Student: The target is the four-helix bundle copper-binding protein from Priestia.

Target sequence: MTKQECLKALRQCLAACNTCYTECLKEKDINHMRECIKTDRQCAMIVSLTMKTIELEGSFVKETCELCAMVCDQCAKECEKHDPPHCKECAQACKVCAAACRELVA

Starting nanobody: QVQLQESGGGLVQAGGSLRLSCAASAAGFEIGRMGWYRQAPGKERAAAAAAFINGVTYAADSVKGRFTISRDNAKNTVYLQMNSLKPEDTAVYYCAASLLVYPPRKYWGQGTQVTVSS

The two are predicted to dock like this:
Amino acid sequence: MTKQECLKALRQCLAACNTCYTECLKEKDINHMRECIKTDRQCAMIVSLTMKTIELEGSFVKETCELCAMVCDQCAKECEKHDPPHCKECAQACKVCAAACRELVA
Amino acid sequence: QVQLQESGGGLVQAGGSLRLSCAASAAGFEIGRMGWYRQAPGKERAAAAAAFINGVTYAADSVKGRFTISRDNAKNTVYLQMNSLKPEDTAVYYCAASLLVYPPRKYWGQGTQVTVSS
């Protein structure tokens, strides 16, 4: 796993989390989507931090990638509970992203 | 539990083309990333190209514009179309697959030789 491979997975995950967040807010039963909305937002913040940390070659890349993988797993687990396509796509992107982050710093 | 079957290597003249294939059998597992690494004589194994299950692709700078990776998720198969081949592309090409599991697990093919003559 190269940094450039991992960054591509992170970019797709960020896009999927932002899309899922936005589309969940359009649901008629927004209360059913509360946890999904929250985890999408949190995941997007941590994914963005992780991308920047890798690009800077900064301190704590390993710790940041490990946190990102954990948050992406949580987001995937929540999004899998829901049927809309944006939730399924977000769950898959988060699973891919978590695996990429773990492989990068293994 | 994961087996990789590579094909498509061989000898080709400079400027020619080859297409590599790698089919994976992975009972009960999703394969998050498939791709190729290559190892030239006297050099370390380096990533050439990869395709993620969600459609993201990667190609190393040395092969961009010449190599195209594609993936058929239904068949767990990845293809590497190699065009405008150069003698410096001569290497053993290894298929690699990474599972969507924790801890991460990576599997390697046996390798296929690609030789580009001048």

Tutor: All structures and outcomes here are a model's predictions, plausible but unconfirmed by measurement.

Student: Numbering each chain sequentially, what does mutating the binder's valine 56 to glutamine, in CDR2, do?

Tutor: It is predicted to be very harmful. Val56 rests against target Lys8 and Gln12, whereas the mutant cannot be placed reliably on the target. A longer, polar side chain may fit poorly there. The starting sequence remains our working design.

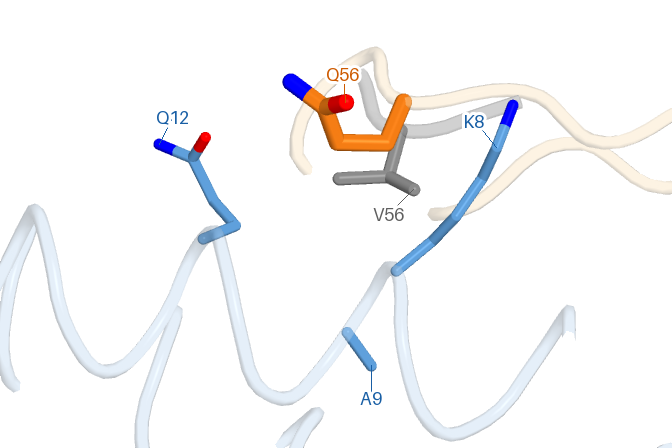
Valine 56 to glutamine, overlaid on the earlier pose, with the old side chain gray, the new one orange, and target Lys8, Ala9 and Gln12 blue. Each close-up shows one of several predicted models, with close polar atoms joined by dashes; the text counts only contacts that most of the models share.

Student: What about phenylalanine 52 to tyrosine in CDR2, with tyrosine 102 to aspartate and lysine 106 to arginine in CDR3?

Tutor: That mutant scores far below the working design. Originally, Phe52 touches target Met1, Glu5, Ala9 and Val96, Tyr102 lies against target Arg102, and Lys106 forms a salt bridge with target Glu103. The mutant's placement is uncertain, and no single mutation can be blamed.

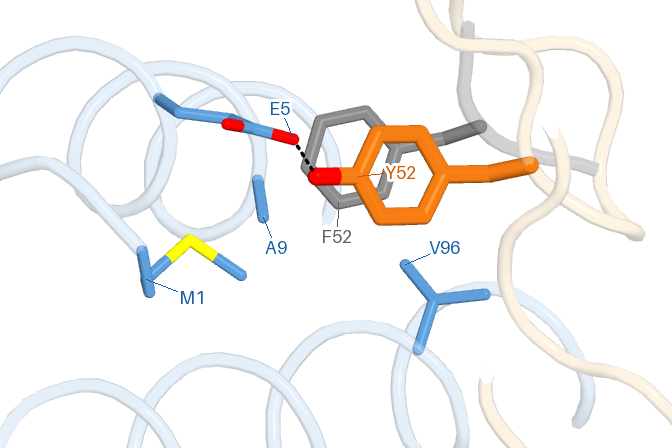
Phenylalanine 52 to tyrosine, beside target Met1, Glu5, Ala9 and Val96.

Student: And leucine 100 to isoleucine, in CDR3?

Tutor: This is predicted to be helpful, and it enters the working design. The side chain shifts from target Val96 to Lys95, while binder Arg33 and Pro104 gain packing against target Glu5 and Glu103, respectively. Branching nearer the backbone may let the surfaces settle together better.

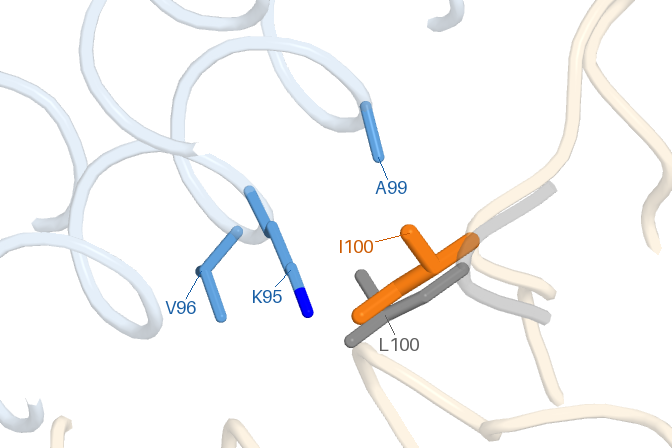
Leucine 100 to isoleucine, beside target Lys95, Val96 and Ala99.

Student: How about arginine 33 to lysine in CDR1, isoleucine 53 to serine in CDR2 and leucine 99 to tyrosine in CDR3?

Tutor: Together they score far below the working design. Arg33 forms salt bridges with target Glu5 and Glu103, but the shorter lysine keeps only the first. Binder Ser53 and Glu30 hydrogen-bond to target Gln92, where Ile53 and Asn54 previously packed, and Tyr99 finds no stable partner. The missing salt bridge is a plausible cause, though it isn't isolated.

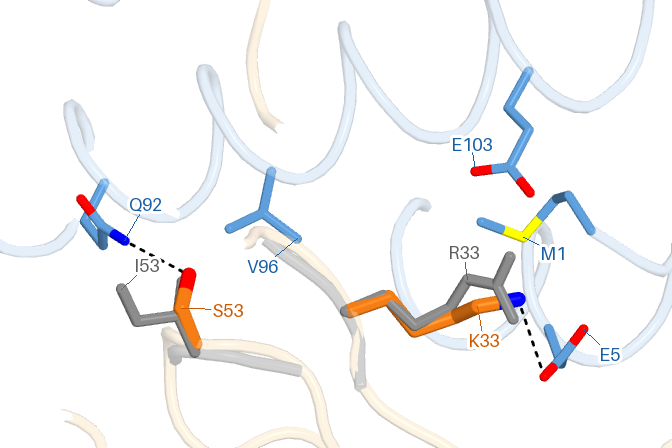
Arginine 33 to lysine and isoleucine 53 to serine, near target Glu5, Gln92 and Glu103.

Student: What of arginine 33 to glycine, with serine 98 to threonine and leucine 99 to proline in CDR3?

Tutor: The combination is predicted to be very harmful, and no dependable arrangement emerges. Glycine cannot make Arg33's salt bridges, and threonine may disturb Ser98's hydrogen bond to target Glu103. Leu99 only grazes target Ala99, but proline could reshape the loop.

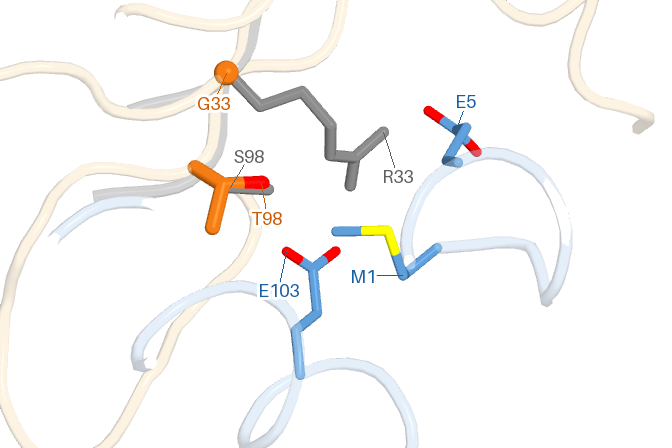
Arginine 33 to glycine and serine 98 to threonine, overlaid on the earlier pose near target Met1, Glu5 and Glu103.

Student: And tyrosine 58 to glutamine, in CDR2?

Tutor: It scores far below the working design. Tyr58 lies against target Gln4 and Glu5, and the mutant has no clear position on the target. Flexible glutamine probably cannot replace the ring's broad packing surface.

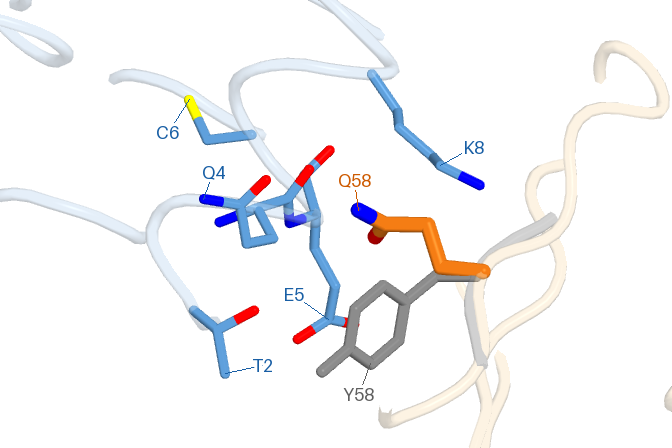
Tyrosine 58 to glutamine, overlaid on the earlier pose near target Gln4, Glu5 and Lys8.

Student: What does proline 104 to glutamate do in CDR3?

Tutor: It is predicted to be very harmful. Pro104 nestles against target Arg102 and Glu103, while the mutant's fit is unresolved. Glutamate might loosen the loop or repel target Glu103.

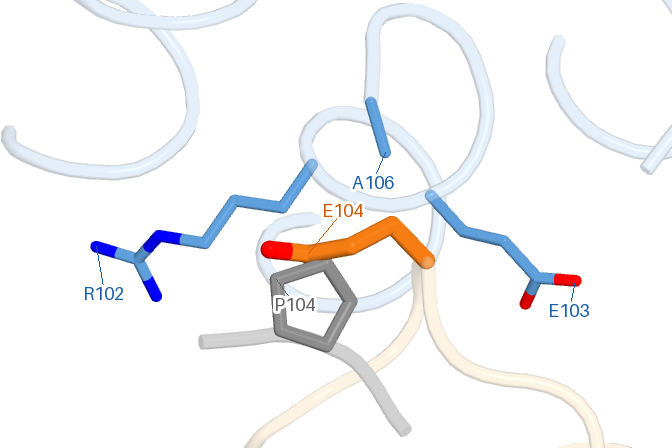
Proline 104 to glutamate, overlaid on the earlier pose near target Arg102, Glu103 and Ala106.

Student: Suppose CDR2 takes phenylalanine 52 to leucine, isoleucine 53 to leucine and valine 56 to isoleucine?

Tutor: The mutant scores far below the working design. Of Phe52's target partners, Leu52 retains only Val96, and binder Pro104 loses target Glu103. Leu53 still touches target Gln92, and Ile56 adds target Ala9. Binder Glu30 even gains a salt bridge to target Lys95, and Tyr58 reaches target Thr2. Losing the aromatic ring may outweigh these gains, but the mutations aren't separated.

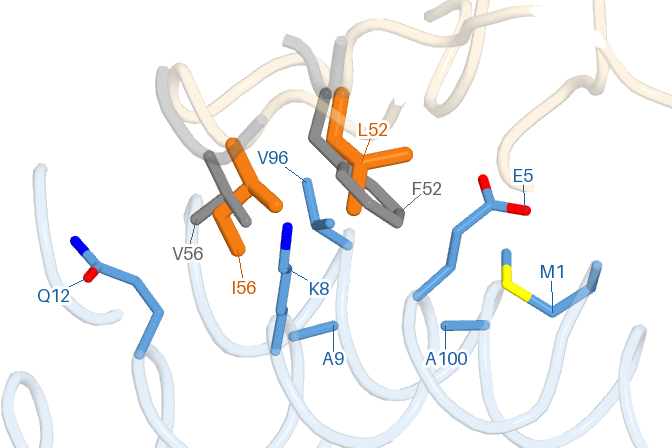
Phenylalanine 52 to leucine and valine 56 to isoleucine, near target Met1, Glu5, Lys8, Ala9 and Val96.

Student: And isoleucine 53 to tyrosine, serine 98 to tyrosine and lysine 106 to tyrosine?

Tutor: These are predicted to be very harmful together, leaving the complex ill-defined. Ser98 and Lys106 both engage target Glu103, so bulky, neutral rings may crowd that site while removing a favorable charge. The effect of replacing Ile53, beside target Gln92, is unclear.

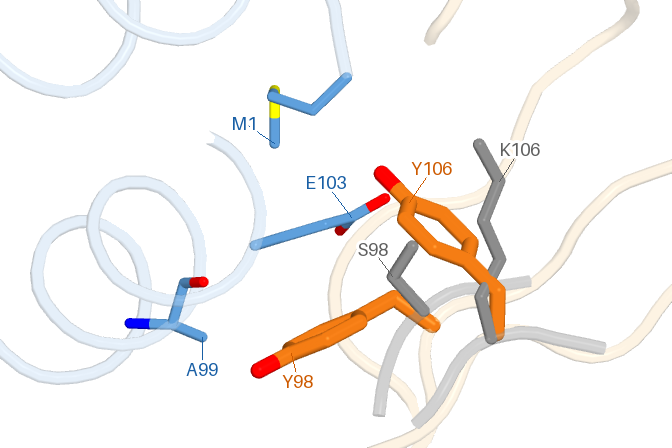
Serine 98 to tyrosine and lysine 106 to tyrosine, overlaid on the earlier pose near target Met1, Ala99 and Glu103.

Student: What about arginine 33 to asparagine alone?

Tutor: That scores far below the working design, with no trustworthy placement. Asparagine is short and neutral, so polarity alone seems insufficient between target Glu5 and Glu103.

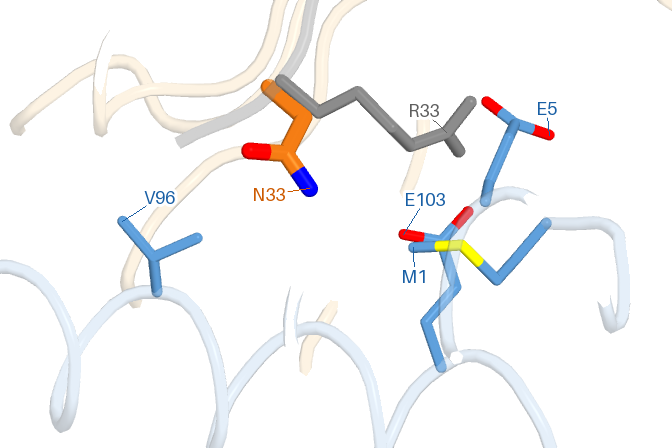
Arginine 33 to asparagine, overlaid on the earlier pose near target Met1, Glu5 and Glu103.

Student: And arginine 33 to methionine?

Tutor: It too is predicted to be very harmful, and its position is uncertain. Methionine could in principle mimic arginine's packing against target Met1 and Glu5, but cannot form salt bridges. This suggests that charge matters here.

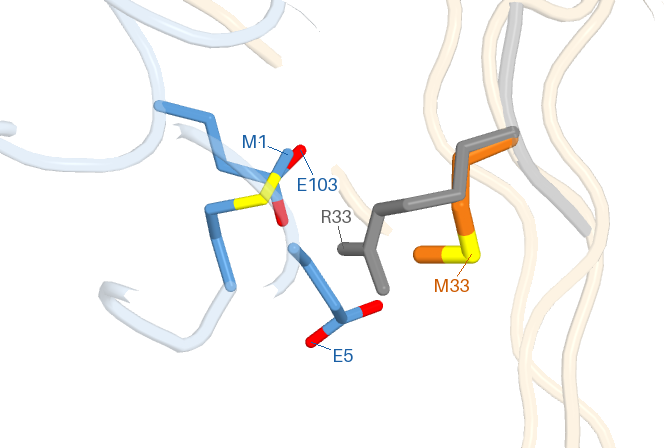
Arginine 33 to methionine, overlaid on the earlier pose near target Met1, Glu5 and Glu103.

Student: How do arginine 33 to leucine, phenylalanine 52 to aspartate and serine 98 to aspartate fare?

Tutor: They score far below the working design, without a convincing complex. Arg33's charge and Phe52's ring disappear, and the new aspartates would sit near target Glu5 and Glu103, probably repelling them.

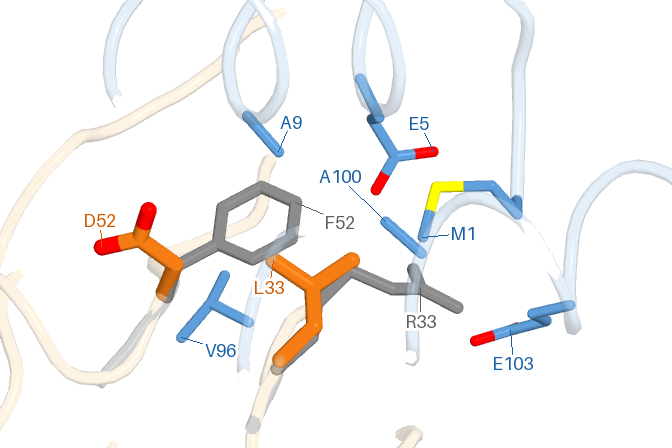
Phenylalanine 52 to aspartate and arginine 33 to leucine, overlaid on the earlier pose near target Glu5, Val96 and Glu103.

Student: What about tyrosine 102 to aspartate alone?

Tutor: This mutation is predicted to be helpful and joins Ile100 in the working design. Asp102 keeps the packing against target Arg102 and adds a salt bridge to it, the likely source of the gain. The earlier mutant containing Asp102 therefore probably suffers from Tyr52, Arg106 or both.

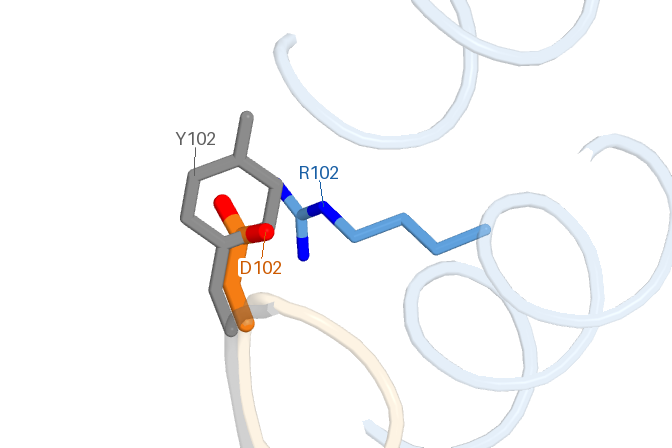
Tyrosine 102 to aspartate, beside target Arg102.

Student: And alanine 50 to serine and asparagine 54 to threonine in CDR2, with aspartate 102 to valine?

Tutor: This mutant scores above the working design and replaces it. Ala50 only brushes target Glu5, whereas Ser50 hydrogen-bonds to it. Thr54 keeps Asn54's contacts with target Gln92 and Val96, and adds packing and hydrogen bonding, including through the backbone, with target Gln12. Val102 still touches target Arg102, without the salt bridge.

Elsewhere, binder Glu30 gains a hydrogen bond to target Gln92 and Tyr58 reaches target Lys8, while Ile100 loses a contact with target Ala99. The new hydrogen bonds may outweigh the losses, but no mutation can take the credit alone.

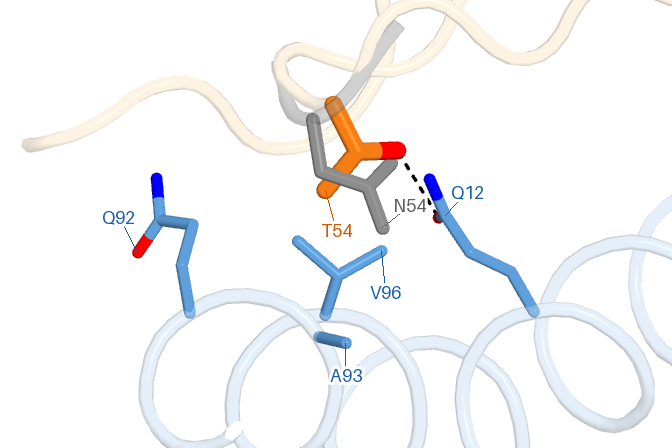
Asparagine 54 to threonine, beside target Gln12, Gln92, Ala93 and Val96.

Student: What does lysine 106 to tryptophan do?

Tutor: It is predicted to be very harmful. The salt bridge to target Glu103 vanishes, and tryptophan makes no lasting contact in return. Binder Glu30 and Tyr58 also lose target Gln92 and Lys8, respectively, so Lys106 may steady the wider interface.

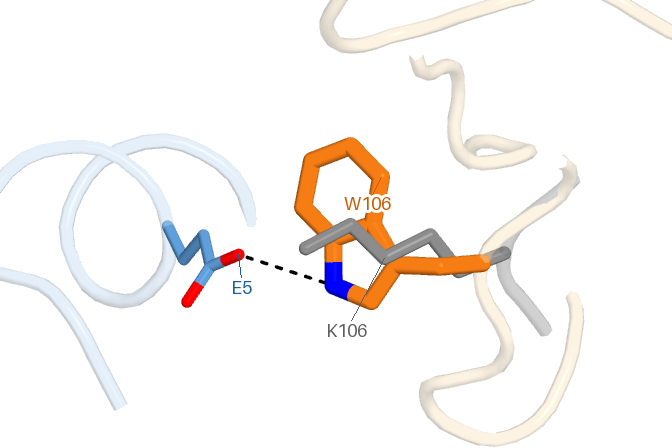
Lysine 106 to tryptophan, with the old binder overlaid on the new pose and target Glu5 drawn.

Student: And tyrosine 58 to glycine?

Tutor: It scores below the working design. Tyr58 covers target Gln4, Glu5 and Lys8, while glycine merely skims that lysine, so lost packing is the likely cost. The contacts don't explain why glutamine, in an earlier working design, causes a larger drop.

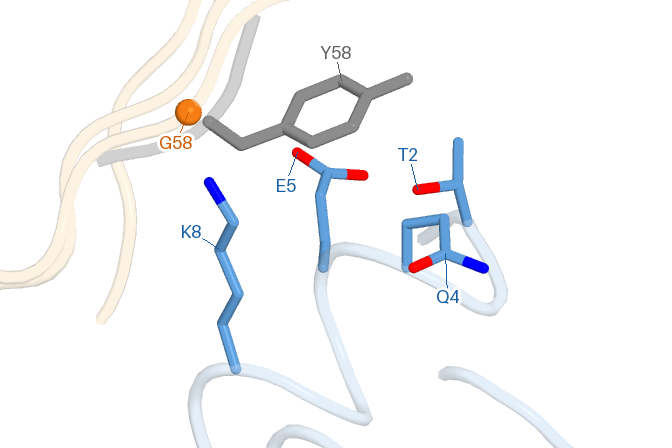
Tyrosine 58 to glycine, beside target Thr2, Gln4, Glu5 and Lys8.

Student: Which design comes out best?

Tutor: The one carrying alanine 50 to serine, asparagine 54 to threonine, leucine 100 to isoleucine and tyrosine 102 to valine. It scores far above the start, and its interface is predicted with confidence.

Final sequence: QVQLQESGGGLVQAGGSLRLSCAASAAGFEIGRMGWYRQAPGKERAAAASAFITGVTYAADSVKGRFTISRDNAKNTVYLQMNSLKPEDTAVYYCAASLIVVPPRKYWGQGTQVTVSS

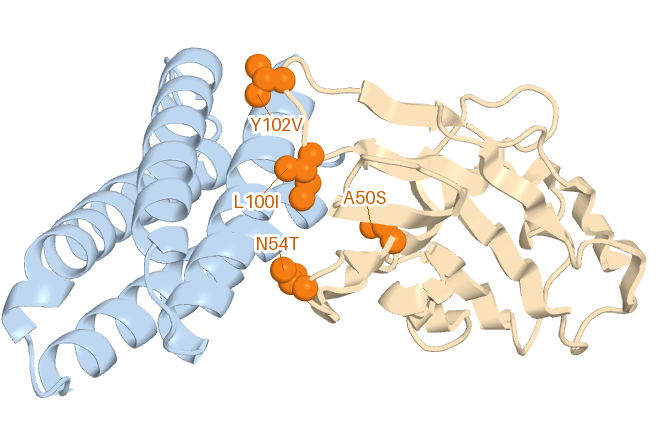
The final complex, with the target pale blue, the binder pale orange and side chains that differ from the start as orange spheres.

Student: So what does this target want from a binder?

Tutor: The predictions favor positive charges and hydrogen-bond donors facing target Glu5 and Glu103: binder Arg33 spanning both, Lys106 and Ser98 at Glu103, and Ser50 at Glu5. For packing, they favor aromatic Phe52 and Tyr58, compact Val56 and Pro104, and isoleucine over leucine at binder position 100. Thr54 reaches target Gln12, though its benefit appears only alongside Ser50 and Val102. Binder position 102 seems more permissive, accepting aspartate or, in that combination, valine.

They disfavor removing the positive charge at binder position 33 or 106, stripping the rings from 52 or 58, and placing acidic side chains beside the target's glutamates.